# Side-chain swaps in a minibinder against a GCN5 family acetyltransferase

The starting design was a 91-residue minibinder that laid two helices against a GCN5 family acetyltransferase from Actinomycetes. All structures and outcomes here were predicted rather than measured, and real binding may differ.

Target sequence: MTAIDIRPATPADTARIAEVWEGAWRDGHVGHIPDELLVHRRSESFISRSAAMIDRTRVAVVAGTIVGFVTLKVDEIEQLMVDAAARGTGVAPALLSDGARRLLAAGHEQPWLAVVTGNARARHFYEREGWRDAGHLDYQAPVEGGTVTVSCRRYELILAG

Starting binder: GPSEEDEEEYLEEYKKHRKLLEIRIDKILKNSKLRRKWKDYKDEGEEEKAKEAKKELEEHEKKFRKYEKFFQKELGKYKKVAKKYEDLVNN

The predicted pose of the binder on its target:
């Protein structure tokens, strides 16, 4: 197992986070989201969005390279993205655990996240990691000038069996 | 405003609260690891290992439920001290 170092993001990480984000986002969302949202997720949008969220983001570093990140917003794991080359290496579980720990340490009673309804791979991942489908969520994905509604499932961290 | 003694009481209760919270977090995340271990063995067809992992998960969940009752009681005590201190700071 390769050593995984999780640390706070810095502004210098912005471009690499955007690269990881765009690649992972396309793998997990194309074919499962409204066309309206896809139009708003051009490559440039990932750079600006990455810059805006640096203060809330931690990165996973393996052999000197950022291979994934987790971004928190209040009580939500807002983004969890892992580079394709790092899948199956323990990076996604480590980031998820790190994010959950930080939300609990901040005093939030119920960590949660949203998964696009059609993204079966992500839903199976979270269920395997001890999260539970808690119902439908009309998620308001931010875009320039407003939001796009995306059909999601709310997942909640199982606190006690 | 708060006295030096009021501040010391708050800080002591805060430190206790943080230690108890870290234990709670460790138990929650251990539960997640045990669930993954159980599901991994199930998916791999390792029936005896899955049975043992499920038993370990259930034993941990029992211990966690006892700890959670204790934690919630202590959280209530901490919240009272924190509220008292907050009120003194704001006056």
């Amino acid at each position: 197992m390769t050593a995984i170092d999780i640390r706070p993001a810095t502004p210098a990480d912005t471009a690499r986070i955007a690269e990881v984000w765009e690649g992972a986002w396309r793998d997990g969302h194309v074919g499962h989201i409204p066309d309206e949202l896809l139009v708003h997720r051009r490559s440039e949008s990932f750079i600006s969005r990455s810059a805006a969220m640096i203060d809330r983001t931690r990165v996973a570093v393996v052999a000197g390279t950022i291979v994934g990140f987790v971004t928190l917003k209040v009580d939500e794991i807002e983004q969890l993205m892992v580079d394709a080359a790092a899948r199956g290496t323990g990076v996604a579980p480590a980031l998820l655990s790190d994010g959950a720990r930080r939300l609990l340490a901040a005093g939030h009673e119920q960590p949660w996240l949203a998964v696009v309804t059609g993204n079966a791979r992500a839903r199976h991942f979270y269920e395997r990691e001890g999260w539970r489908d808690a119902g439908h969520l009309d998620y308001q994905a931010p875009v320039e000038g407003g939001t796009v509604t995306v059909s999601c499932r709310r997942y909640e961290l199982i606190l006690a069996g | 405003g708060p006295s030096e003694e009021d501040e010391e009481e708050y800080l002591e209760e805060y430190k206790k609260h943080r230690k108890l919270l870290e234990i709670r977090i460790d138990k929650i995340l251990k539960n997640s690891k045990l669930r993954r271990k159980w599901k991994d063995y199930k998916d791999e067809g390792e029936e005896e290992k899955a049975k043992e992992a499920k038993k370990e998960l259930e034993e941990h969940e029992k211990k966690f439920r006892k700890y959670e009752k204790f934690f919630q009681k202590e959280l209530g005590k901490y919240k009272k001290v924190a509220k008292k201190y907050e009120d003194l700071v704001n006056n």

On the binder's first helix, Leu21, Ile25, Ile28 and Leu29 covered a patch formed by target Arg101, Leu104, Ala105, Leu157 and Leu159. Farther along, charged side chains met target Arg128 and Glu129. The second helix lay against the target's C-terminal tail.

## 1. Arg35 to Asn and Asp40 to Asn

Binder Arg35 had rested on target Ile158, and binder Asp40 had formed a salt bridge with target Arg128. With both swapped to Asn, the binder was predicted to hold the target more firmly and became the incumbent, the base for further swaps.

Asn35 hydrogen-bonded to the backbone of target Glu127 and Arg128 and touched Gly130, while Asn40 hydrogen-bonded to target Arg128. Binder Ser32, Glu68 and Lys79 also gained contacts. The backbone bonds may have helped, but neither swap was tested alone.

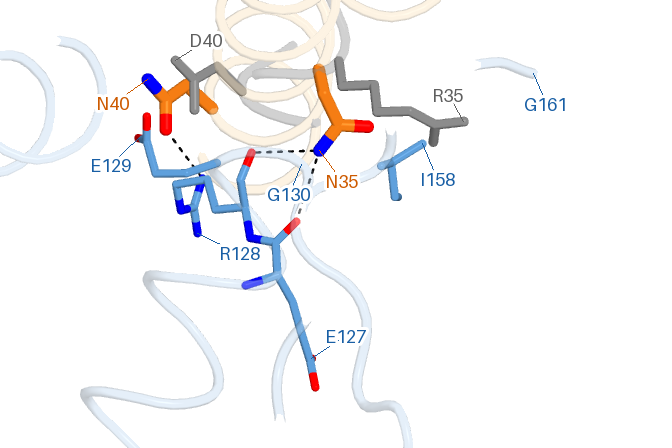
Arg35 to Asn and Asp40 to Asn (old side chains gray, new orange), with target Glu127, Arg128, Gly130 and Ile158 in blue. Dashes in these pictures mark polar contacts in a single prediction; some don't hold up in repeat predictions, and the text doesn't count them.

## 2. Ser32 to Met

Binder Ser32 had hydrogen-bonded to the backbone of target Glu129. In the prediction, Met left the binder binding more tightly, and the swap was kept. Met32 reached target Leu96 and Leu157, suggesting that covering these nonpolar side chains outweighed the lost bond.

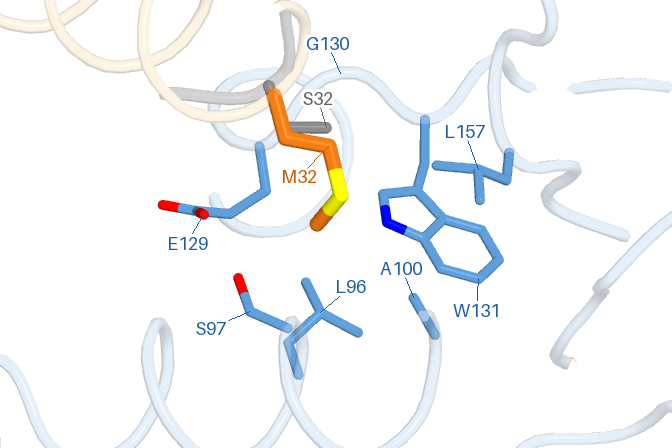
Ser32 to Met, with target Leu96, Glu129 and Leu157.

## 3. Asn35 to Glu

Binder Asn35 had bonded to the target backbone at Glu127 and Arg128. The forecast for Glu was a large loss in affinity, so the incumbent stayed. No reliable binding arrangement emerged. Glu cannot donate hydrogen bonds as Asn does, and its charge probably suited the nearby carbonyls poorly.

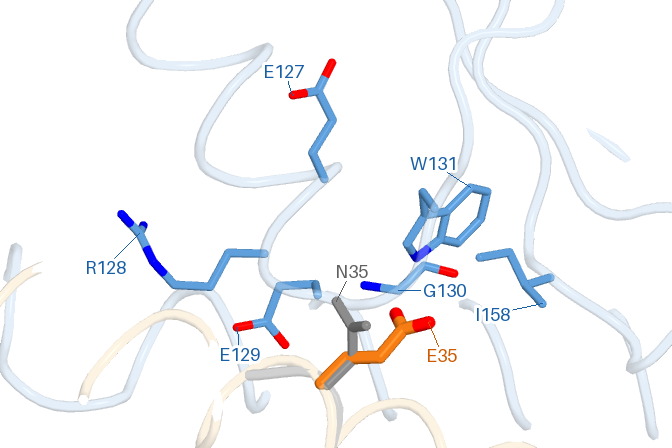
Asn35 to Glu, overlaid on the incumbent's pose beside target Glu127, Arg128 and Gly130.

## 4. Met32 to Tyr

Binder Met32 had nestled against target Leu96 and Leu157. As for Tyr, predicted binding suffered badly, and Met remained. The variant could not be placed with confidence, perhaps because a rigid ring did not fit where flexible Met did.

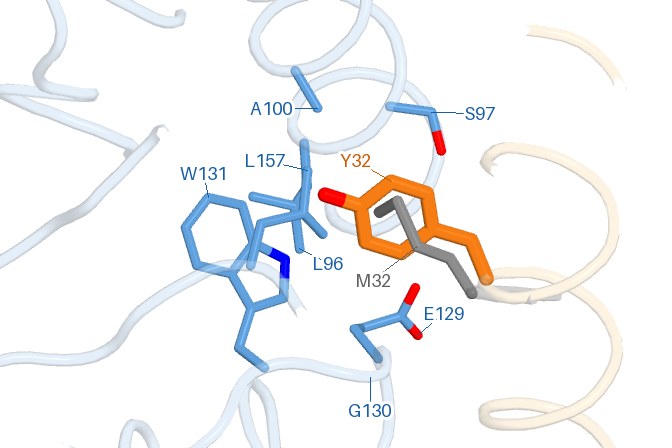
Met32 to Tyr, overlaid on the incumbent's pose beside target Leu96, Trp131 and Leu157.

## 5. Ile28 to Glu

Binder Ile28 had contacted target Leu104, Leu157 and Leu159. With Glu, the binder was predicted to hold the target far less firmly, and the swap was dropped. Its placement became uncertain, plausibly because burying a charge among leucines is costly.

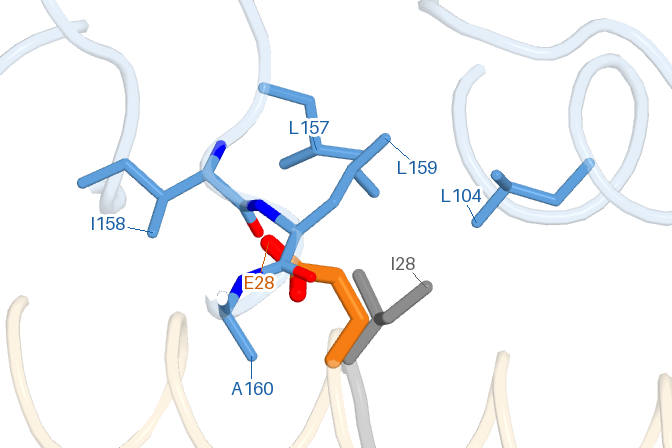
Ile28 to Glu, overlaid on the incumbent's pose beside target Leu104, Leu157 and Leu159.

## 6. Leu21 to Met

Binder Leu21 had leaned on target Ala105. Met was expected to leave the binder binding much less tightly and was rejected. Met21 only grazed target Leu104, and binder Arg18 lost its hydrogen bond to the target's Ala105 backbone. Branched Leu may have seated this end of the helix better.

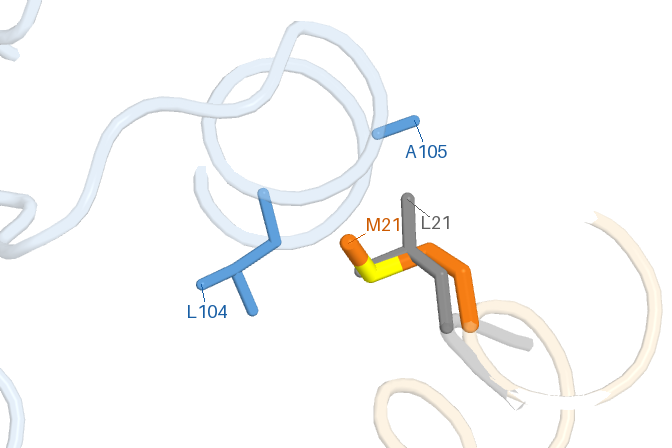
Leu21 to Met, with target Leu104 and Ala105.

## 7. Arg36 to Glu

Binder Arg36 had touched target Pro93, shared a backbone hydrogen bond with Arg128 and formed a salt bridge with Glu129. The prediction for Glu was a steep loss in affinity, so Arg stayed. No dependable complex was found. The reversed charge probably repelled target Glu129.

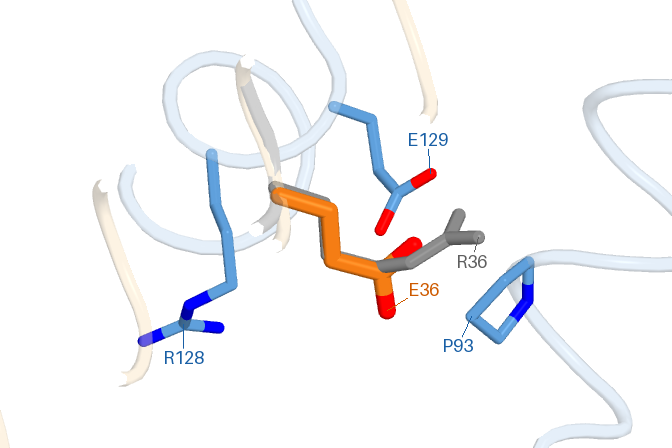
Arg36 to Glu, overlaid on the incumbent's pose beside target Pro93, Arg128 and Glu129.

## 8. Asn35 to His and Asp43 to Asn

Binder Asn35 had bonded to the target backbone, and binder Asp43 had formed a salt bridge with target Arg128. For this pair, modelled binding suffered, and neither swap was kept.

His35 still touched target Gly130 but lacked the backbone bonds. Asn43 scarcely reached target Arg128, which also lost contacts with binder Arg36 and Asn40. Either swap could have loosened this polar network.

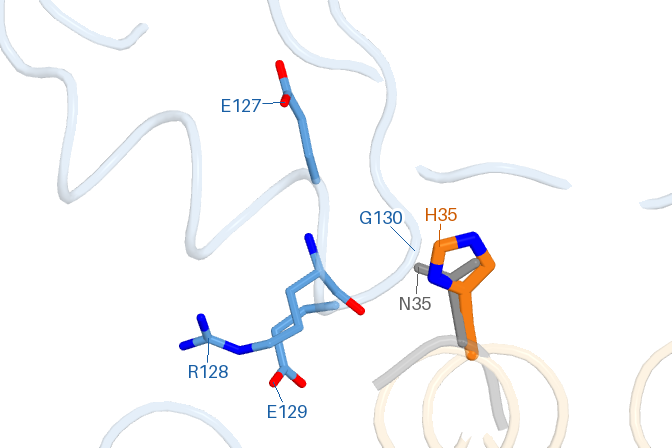
Asn35 to His, with target Glu127, Arg128 and Gly130.

## 9. Arg24 to Ile

Binder Arg24 had only brushed target Leu104 and Leu159. With Ile, the modelled binder held the target far less firmly, and the incumbent stood. The variant had no trustworthy placement, which Arg24's sparse contacts did not explain.

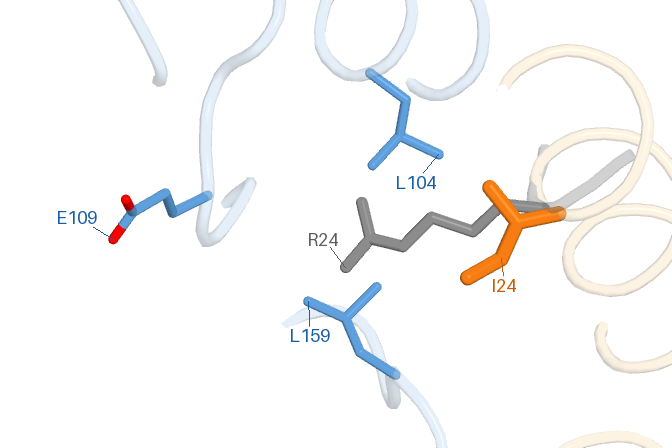
Arg24 to Ile, overlaid on the incumbent's pose beside target Leu104, Glu109 and Leu159.

## 10. Glu68 to Lys and Lys79 to Val

Binder Glu68 had touched target Ala160, and binder Lys79 had formed a salt bridge with target Glu109. The swaps were predicted to leave the binder binding much less tightly and were discarded.

Lys68 hydrogen-bonded to the backbone of target Gly161, Val79 made no lasting contact, and binder Leu21 left target Ala105. Losing the salt bridge may have contributed, though its effect was not isolated.

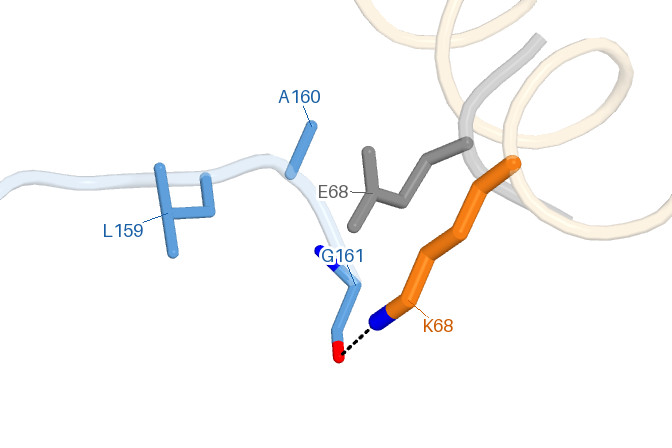
Glu68 to Lys, with target Leu159, Ala160 and Gly161.

## 11. Arg36 to Glu and Lys79 to Phe

Binder Arg36 and Lys79 had paired with target Glu129 and Glu109, respectively. The computed result was a large loss in affinity, leaving the incumbent in place. No convincing pose appeared. Arg36 to Glu had done the same alone, so the effect of Phe79 remained unknown.

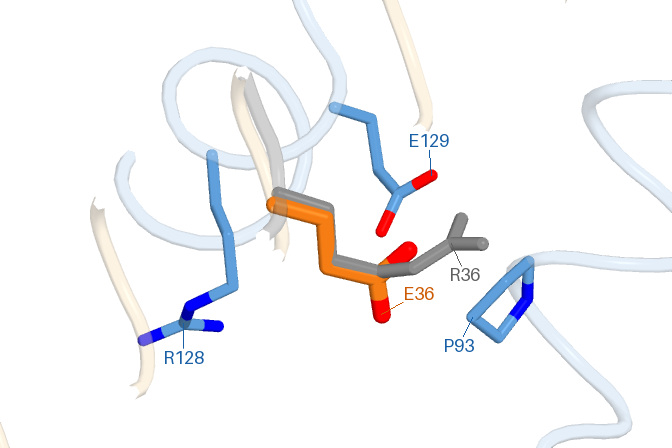
Arg36 to Glu, overlaid on the incumbent's pose near target Pro93, Arg128 and Glu129.

## 12. Arg24 to Gln and Glu68 to Arg

Binder Arg24 had skimmed target Leu104 and Leu159, while binder Glu68 had met target Ala160. As for these swaps, predicted binding was essentially unaffected, and neither was adopted.

Gln24 hardly reached target Leu159. Arg68 lay against target Leu159 and Ala160 and hydrogen-bonded to the former's backbone. Both swaps may have been neutral, or their effects may have cancelled.

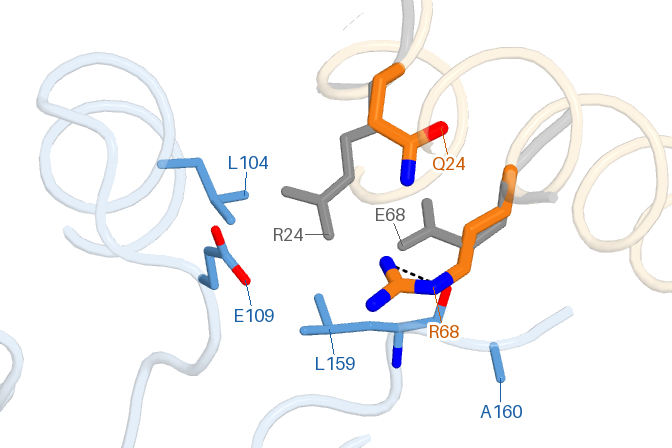
Glu68 to Arg and Arg24 to Gln, with target Leu104, Leu159 and Ala160.

## 13. Asp43 to Tyr

Binder Asp43 had paired with target Arg128. With Tyr, the binder was expected to hold the target about as firmly, and Asp stayed. Tyr43 made no persistent target contact, suggesting that this salt bridge was dispensable.

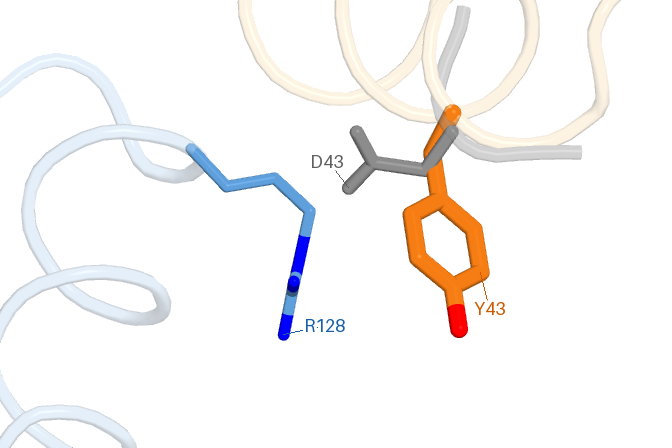
Asp43 to Tyr, with target Arg128.

## 14. Ile25 to Leu

Binder Ile25 had sat against target Arg101, Leu104 and Ala105. In the model, Leu left the binder binding far less tightly and was rejected. The complex could not be predicted reliably. Since both residues are nonpolar and equal in size, the position of the branch probably mattered.

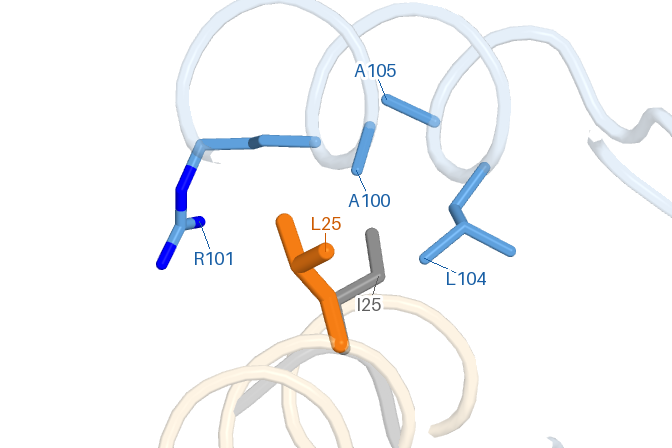
Ile25 to Leu, overlaid on the incumbent's pose beside target Arg101, Leu104 and Ala105.

## 15. Asn40 to Ser and Phe64 to Pro

Binder Asn40 had hydrogen-bonded to target Arg128, and binder Phe64 had covered target Leu159 and Ala160. The forecast was a large loss in affinity, and both swaps were dropped.

Ser40 made only glancing contact with target Arg128, and Pro64 had no stable target partner. Proline removed the aromatic surface and may have distorted the second helix, although Ser40 could also have contributed.

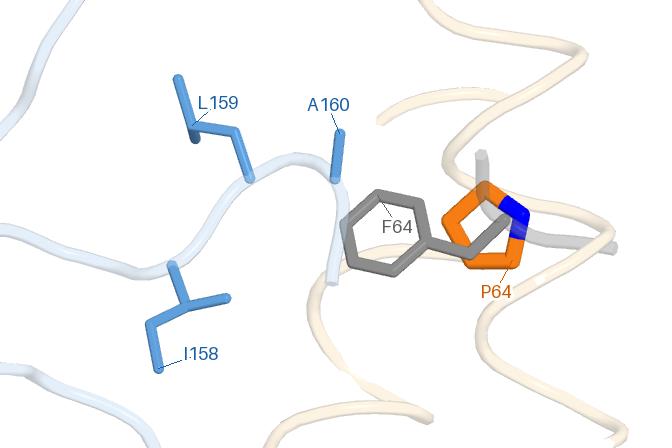
Phe64 to Pro, with target Ile158, Leu159 and Ala160.

## 16. Lys39 to Trp

Binder Lys39 had lain against target Arg128. In the case of Trp, predicted binding improved, and the variant became the incumbent. Trp39 spread across target His124, Glu127 and Arg128, although binder Asn40 lost its hydrogen bond. The broad ring probably buried more surface, and it removed a positive charge beside the target's arginine.

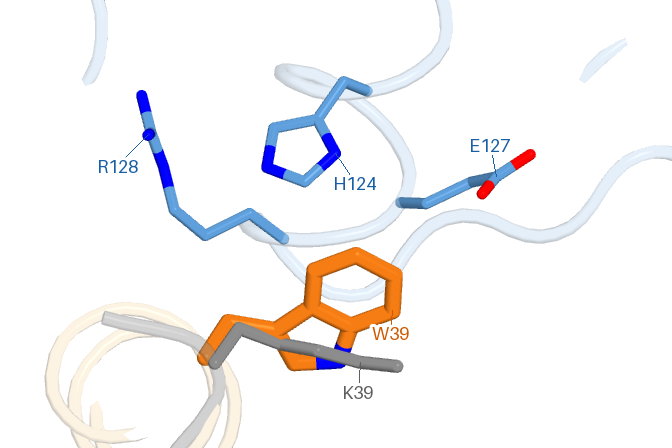
Lys39 to Trp, with target His124, Glu127 and Arg128.

## The final design and the target's preferences

The best design came from trial 16 and carried Arg35 to Asn, Asp40 to Asn, Ser32 to Met and Lys39 to Trp. Its interface was confidently modelled, and its predicted binding was far better than at the start.

Final binder: GPSEEDEEEYLEEYKKHRKLLEIRIDKILKNMKLNRKWWNYKDEGEEEKAKEAKKELEEHEKKFRKYEKFFQKELGKYKKVAKKYEDLVNN

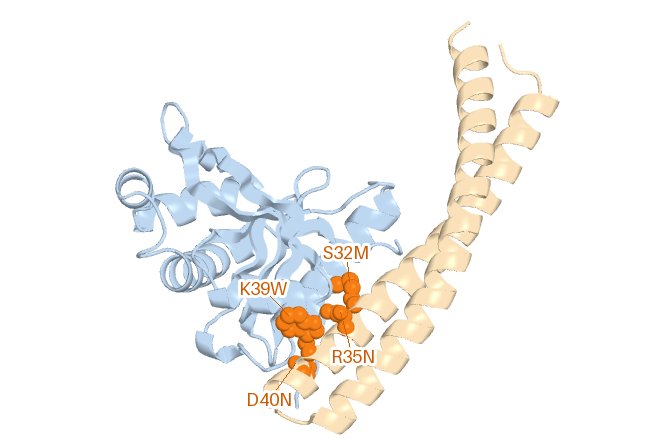
The final complex, with the target pale blue, the binder pale orange and the changed side chains as orange spheres.

The predictions favored a closely fitted nonpolar stripe on the binder's first helix: Leu21 and Ile25 by target Ala105, Ile28 among the target's leucines, and flexible Met32 against target Leu96, Ala100 and Leu157. Beyond it, they favored a small amide at binder position 35 to bond with the target backbone, positive Arg36 opposite target Glu129, and aromatic Trp39 over target His124, Glu127 and Arg128. Binder Phe64 and Lys79 appeared worth keeping, on evidence from paired swaps only, whereas position 43 tolerated losing its salt bridge.

The predictions disfavored negative charge at binder positions 28, 35 and 36, a bulky ring at 32, and Ile at 24. Even Leu21 to Met and Ile25 to Leu were costly in the model, suggesting that this target rewards side-chain shape as well as nonpolar character.